The starting design was a helical minibinder of 70 residues, set against a putative peptidase from a viral metagenome.

Target: MSLKREEFACKGKDCCGGQVILDSIFFAMLSRARVMADVPFVINSGYRCPKHNFKEGSTSLNHVSGRAADIKAEDNYTRGRILFGLYRTGFTRVGISKEKGFIHCDTMDEMESCWLY

Starting binder: KKFKFFLKELSDEDFEEAMKEMLEYAKEHGDENGVIIIKQMMETYKEMDDEEKKRFFAPKVLKELYNYLQ

In silico complex, binder last:
């Protein structure tokens, strides 16, 4: 229950200077998910301004809309706790990268899915 | 209201028109974040070459933005 909006600031260089655009419903859901999960949520990526998003090679607007986050998940226990918290709070769109050690979640109005990177 | 992102291919003119329509929509509905995002997308698009535009501003991306504003 201690996620802060500034943790979701754009991490790009030479772009928006650390702007934060964060959908309030997404933020509330993720905050509840963190409480349910009972482990720290380290936000590897939250909001991405368009310039940074495209530099990262993304062809989607998930992070640009302020409705997505990539959460650090480098071990089996943490991954399991994060997934539990996300699903219990109503997330239906989750991506898992074992190789890069993160879980992506978003509240985009798109098909429900759990995908592997 | 119709948005040009339903076309298979988008010219610079089609993109700009679609962005202006979406920008007006966001302003009319008080969507301050939407306004910021659309303006930044328009600015970023102007800096791209044709290959980047095709890769990053395919009709799918405009459709995603339209759905975001709803």

The binder's third helix ran from target Ile21 past Pro50 to Phe54, with binder Gln40 hydrogen bonding to target Gln19 and Tyr47. Its fourth helix met the target loop from Gly57 to Thr59, and its fifth lay over target Leu61. All structures and binding effects here are computed predictions, not experimental findings. Each round mutated the best design so far, called the reference.

## Round 1: Positions 2 and 56

After Lys2Ile and Phe56Tyr, the binder was predicted to hold the target more tightly than the starting design did. Tyr56 kept the old ring's contacts with target Phe54, Gly57, Ser58 and Thr59 while adding a hydroxyl, a plausible fit for this polar loop. Position 2 made no lasting contact, but neither mutation was tested alone. Both were carried forward.

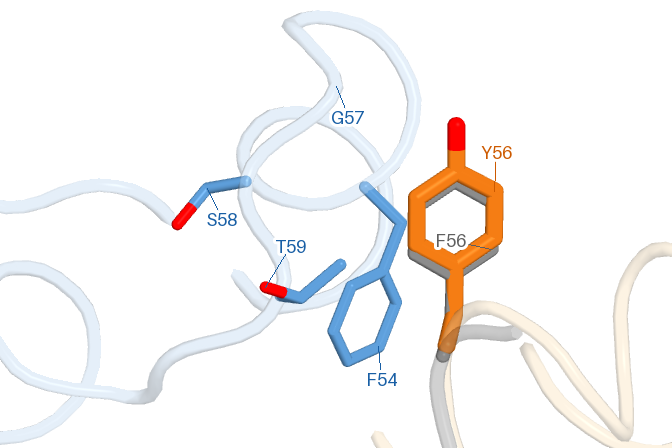
Phe56Tyr, with the old side chain in gray, the new one in orange, and target Phe54, Gly57, Ser58 and Thr59 in blue. Only one of the repeated predictions is pictured each time, with dashes for its possible hydrogen bonds; the description keeps to bonds found in a majority of the models.

## Round 2: Positions 41 and 57

The binder bearing Met41Ala and Phe57Tyr was modelled as engaging far less tightly than the reference. Met41 had rested against target Pro50 and Leu61, and binder Phe57 against target Phe54. The variant could not be placed reliably, so a hollow left by alanine is only a possible explanation. Both mutations were dropped.

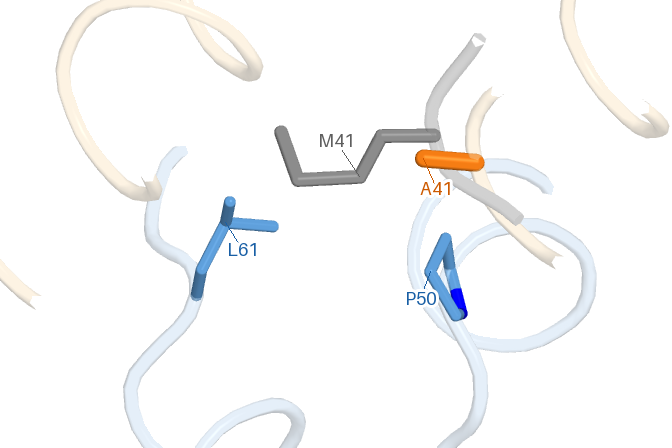
Met41Ala beside target Pro50 and Leu61.

## Round 3: Positions 36 and 68

Ile36Glu and Tyr68Leu seemed to leave predicted affinity about intact. Glu36 still met target Ile21 and also reached Gln19, while Leu68 added target Leu61 and Met108 to the existing Ser65 and Arg67 contacts. Binder Glu47 also formed a salt bridge with target Lys51. The extra contacts brought no clear benefit, and the reference stayed.

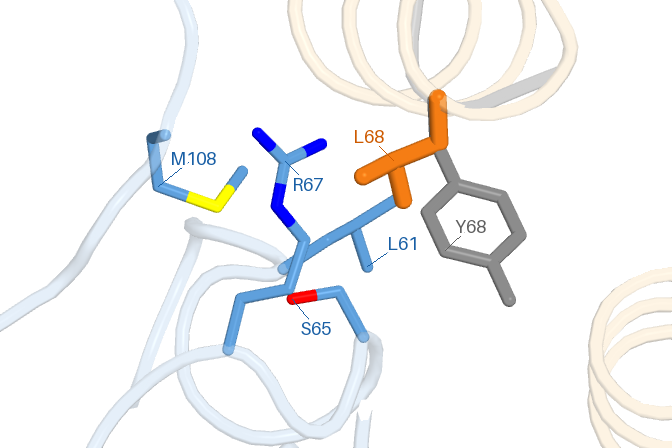
Tyr68Leu among target Leu61, Ser65, Arg67 and Met108.

## Round 4: Position 64

After Glu64Gln, the binder's computed grip was tighter than the reference's. Glu64 had touched target Ser60 and hydrogen bonded to the Leu61 backbone, but its negative charge lay near target Glu110. Glutamine kept those contacts, reached target Met108, and hydrogen bonded to Asn62 and Glu110. The neutral amide probably turned a repulsion into an attraction, and it was kept.

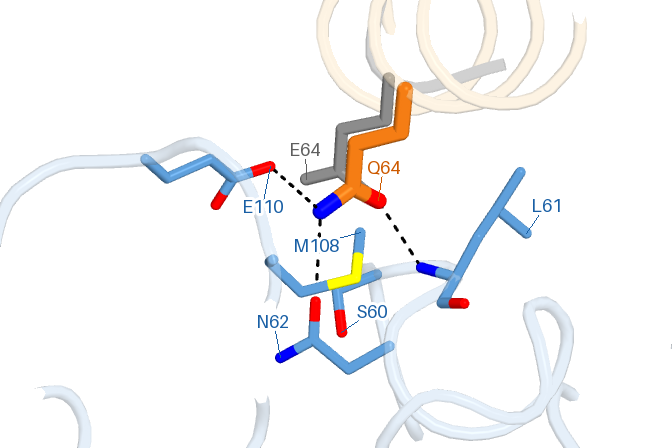
Glu64Gln with target Ser60, Leu61, Asn62, Met108 and Glu110.

## Round 5: Positions 47 and 64

With Glu47Tyr and Gln64Phe, the binder was expected to engage far less tightly than the reference. Glu47 had grazed target Lys51, whereas Tyr47 found no stable partner. Phe64 lay against target Leu61, Val64, Ser65 and Met108 but gave up glutamine's hydrogen bonds, a likely cost. Binder Gln40 also lost its bond to target Gln19. The pair was discarded.

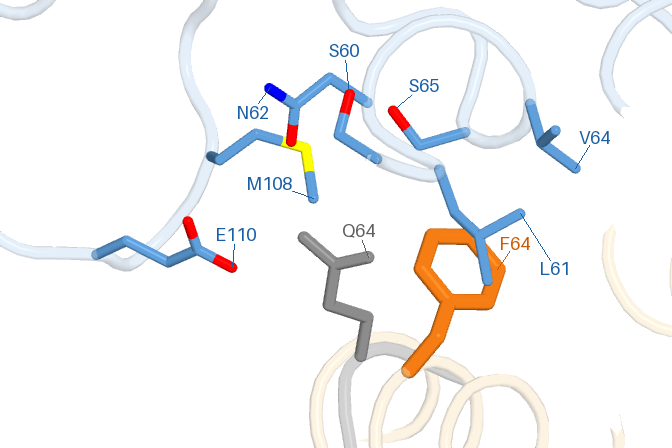
Gln64Phe amid target residues including Leu61, Asn62, Met108 and Glu110.

## Round 6: Positions 9, 33 and 55

Glu9Gln, Asn33Asp and Arg55Lys together appeared to enhance modelled affinity. Position 9 stayed out of the interface, and Asp33 touched target Ile21 as asparagine had. Lys55 settled against target Thr59, which arginine had only brushed. These small shifts do not clearly explain the gain, but all three mutations entered the reference.

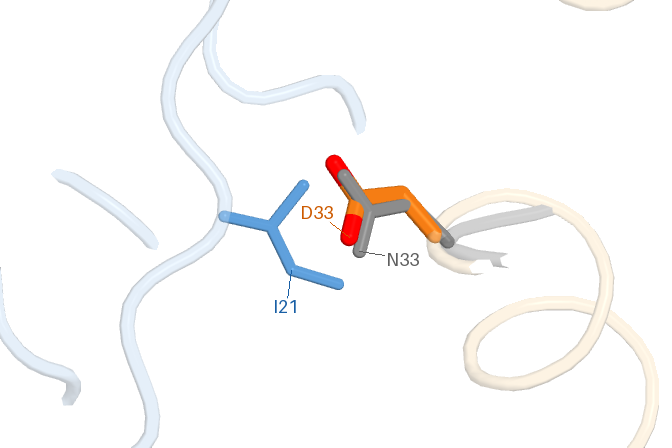
Asn33Asp next to target Ile21.

## Round 7: Positions 13, 14, 25 and 58

After Glu13Lys, Asp14Glu, Tyr25Leu and Ala58Thr, the binder was predicted to hold on more tightly than the reference. None of these positions consistently touched the target, before or after. Elsewhere, target Phe54 gained contact with binder Met41 and lost it with Thr44, and binder Lys55 left target Thr59. The benefit may have been indirect, through the binder's own fold. All four were retained.

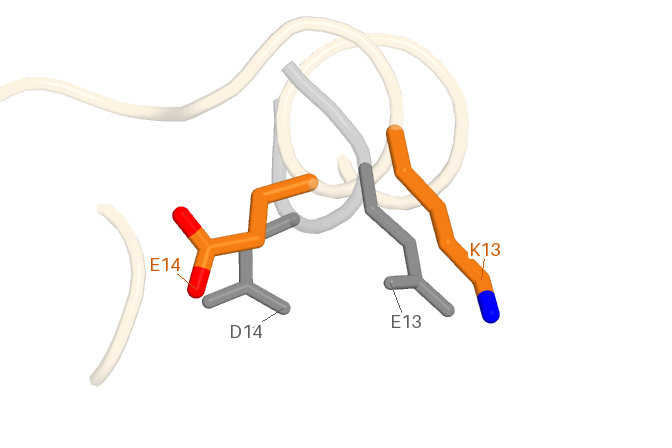
Glu13Lys and Asp14Glu, with no target residue near enough to draw.

## Round 8: Position 64

The binder bearing Gln64Leu engaged far less tightly than the reference in the prediction. Leucine touched only target Glu110, losing the hydrogen bonds to that residue, Asn62 and the Leu61 backbone. Because the two side chains are similar in size, this single change suggests that the site needs polar chemistry more than bulk. Gln64 stayed.

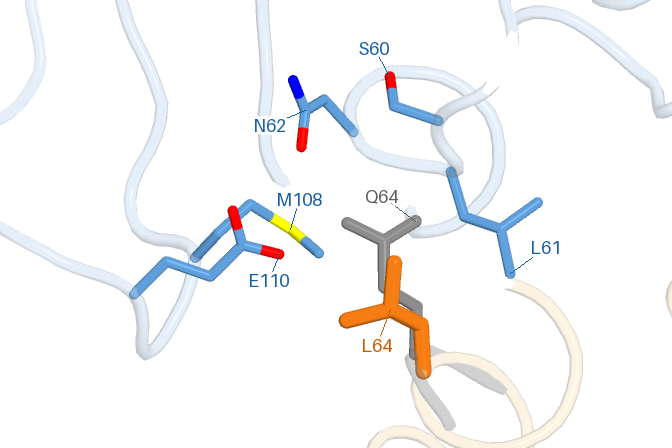
Gln64Leu with target Ser60, Leu61, Asn62, Met108 and Glu110.

## Round 9: Position 36

Ile36Asn seemed to leave computed affinity about where it was. It traded nonpolar contact with target Ile21 for a hydrogen bond to Gln19. Meanwhile, binder Gln40 lost its bond to target Tyr47, and binder Met41 and Tyr56 each lost an interaction with target Phe54. Gains and losses may have cancelled, and the mutation was not kept.

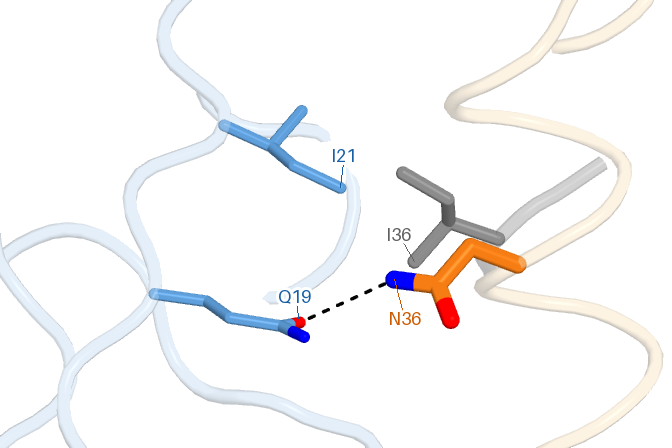
Ile36Asn beside target Gln19 and Ile21.

## Round 10: Positions 33, 41 and 60

After Asp33Leu, Met41Thr and Lys60Thr, the predicted hold was far looser than the reference's, and no dependable bound structure emerged. Asp33 had met target Ile21, and Lys60 had skimmed target Thr59 and Ser60. Met41 had spanned target Pro50, Phe54 and Leu61, a reach that short, branched threonine probably lacks, though its effect was not isolated. All three were dropped.

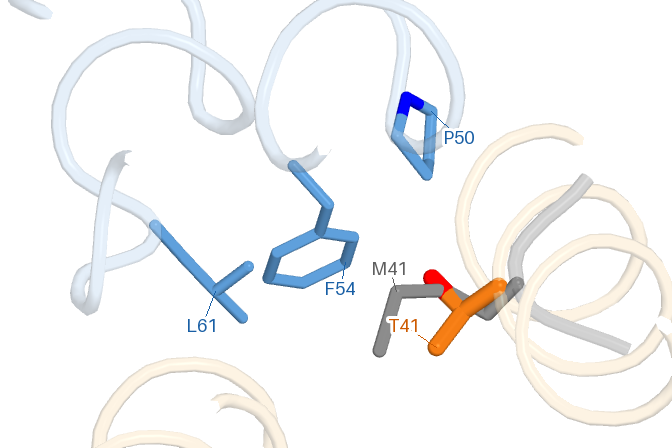
Met41Thr among target Pro50, Phe54 and Leu61.

## Round 11: Positions 36, 40 and 60

The binder carrying Ile36Thr, Gln40Met and Lys60Tyr was computed to engage far less tightly than the reference. Its placement was too uncertain to reveal new contacts. Methionine cannot reproduce the amide's hydrogen bonds to target Gln19 and Tyr47, making it a suspect. A smaller residue by target Ile21 or a bulky ring by Thr59 could also have contributed. None was kept.

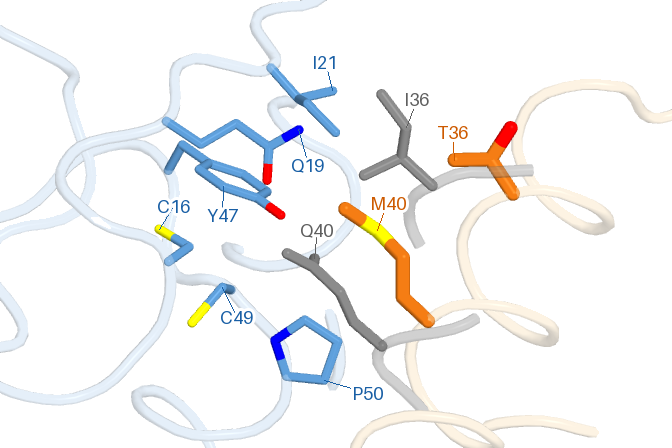
Gln40Met and Ile36Thr near target residues including Gln19, Ile21, Tyr47 and Pro50.

## Round 12: Positions 60 and 64

Lys60His with Gln64Leu appeared to diminish predicted affinity sharply. Where lysine had only grazed the target loop, His60 hydrogen bonded to target Glu110. Leu64 touched target Leu61 and Glu110 but again lacked glutamine's bonds, a loss that histidine apparently could not repair. The reference stood.

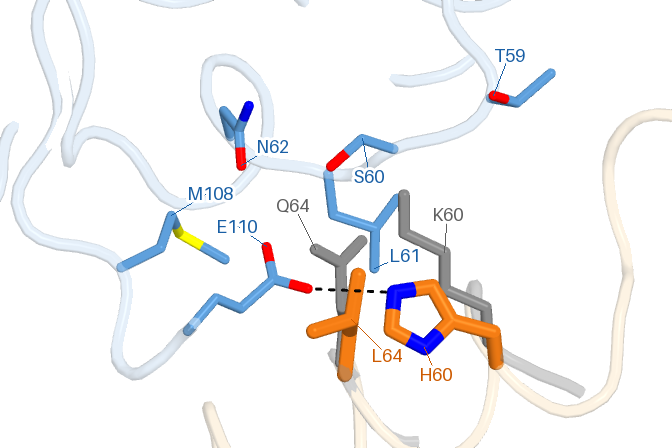
Gln64Leu and Lys60His with target Thr59 through Asn62, Met108 and Glu110.

## Round 13: Positions 3 and 29

After Phe3Glu and His29Leu, the binder was expected to hold on about as tightly as the reference. Neither position had a lasting target contact in either design. Binder Met41 slipped away from target Phe54 at no evident cost. The mutations were left behind.

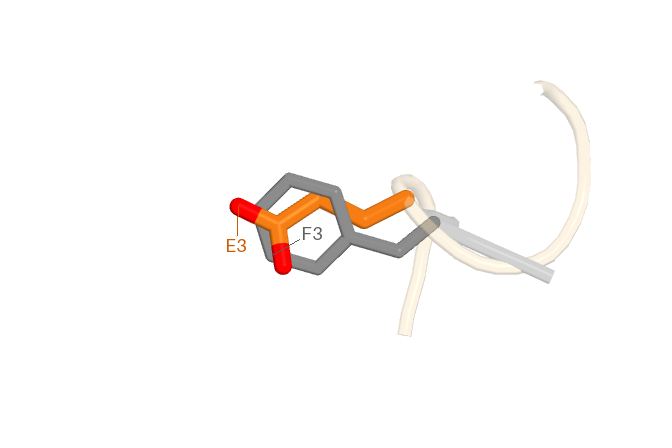
Phe3Glu, with no target residue close enough to show.

## Round 14: Positions 40, 56 and 57

The binder bearing Gln40Val, Tyr56Ser and Phe57Trp was modelled as engaging far less tightly than the reference, with no trustworthy placement. Valine removed the amide that bonded to target Gln19 and Tyr47, serine removed the ring lying along the target loop, and tryptophan added bulk beside target Phe54. Any of these could have hurt, and all were discarded.

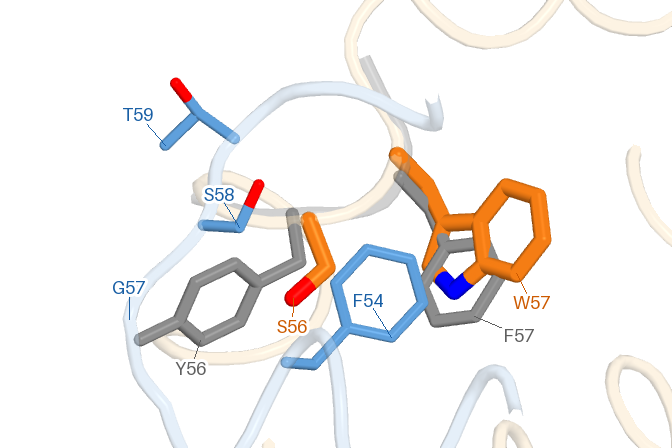
Tyr56Ser and Phe57Trp, overlaid on the earlier design's pose, with target Phe54, Gly57, Ser58 and Thr59.

## Round 15: Positions 41 and 56

Met41Asn and Tyr56His seemed to reduce computed affinity greatly. Asn41 kept target Pro50 but lost Phe54 and Leu61. His56 still touched target Phe54 but lost the bond to its backbone and the contacts from Gly57 to Thr59. Both smaller side chains covered less of the target, which new contacts elsewhere apparently failed to offset. Neither was retained.

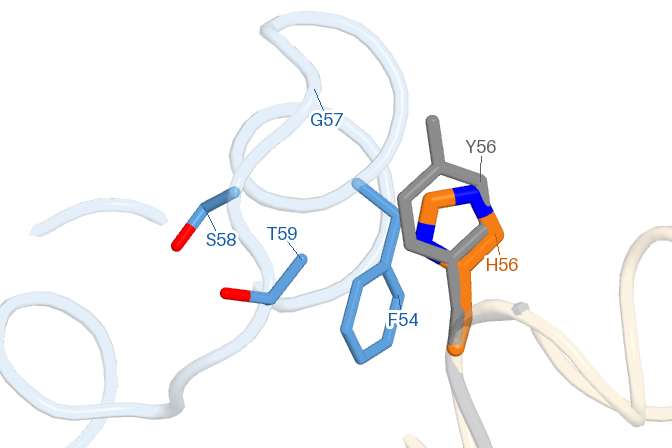
Tyr56His beside target Phe54, Gly57, Ser58 and Thr59.

## Round 16: Position 68

After Tyr68Ile, the predicted hold was about as tight as the reference's. Tyrosine had touched only target Ser65, while isoleucine also met Leu61 and Met108 and used its backbone to hydrogen bond to target Arg67. As in round 3, more contacts here brought no clear gain, so Tyr68 stayed.

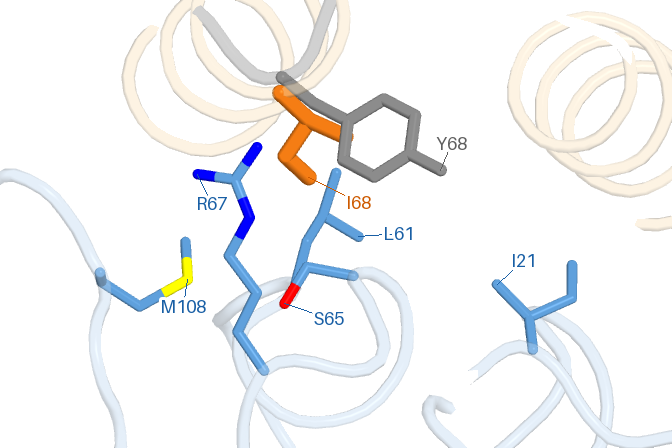
Tyr68Ile with target Ile21, Leu61, Ser65, Arg67 and Met108.

## What the target wants

The best design was the reference from round 7, predicted to bind far more tightly than the start. It carried Lys2Ile, Glu9Gln, Glu13Lys, Asp14Glu, Tyr25Leu, Asn33Asp, Arg55Lys, Phe56Tyr, Ala58Thr and Glu64Gln.

Final binder: KIFKFFLKQLSDKEFEEAMKEMLELAKEHGDEDGVIIIKQMMETYKEMDDEEKKKYFTPKVLKQLYNYLQ

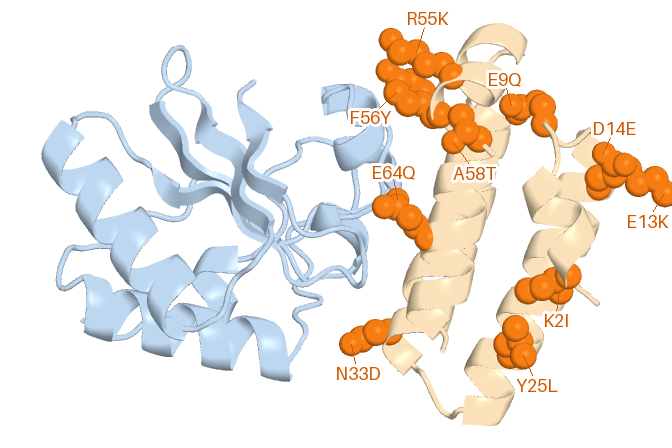
The final complex, with the target in pale blue, the binder in pale orange, and side chains that differ from the start as orange spheres.

The predictions most clearly favor glutamine at binder position 64, where a neutral amide can bond to target Asn62, Glu110 and the Leu61 backbone. They also favor long, nonpolar Met41 across target Pro50, Phe54 and Leu61, a hydrogen-bonding Gln40 by target Gln19 and Tyr47, and aromatic Tyr56 along the target loop, bonded to the Phe54 backbone. Those three preferences are less certain, because they rest on combined mutations.

Binder positions 36 and 68 appear more forgiving, accepting polar and aliphatic replacements respectively. The predictions argue against a negative charge or a hydrophobic side chain at 64, shorter side chains at 41 and 56, and losing the amide at 40.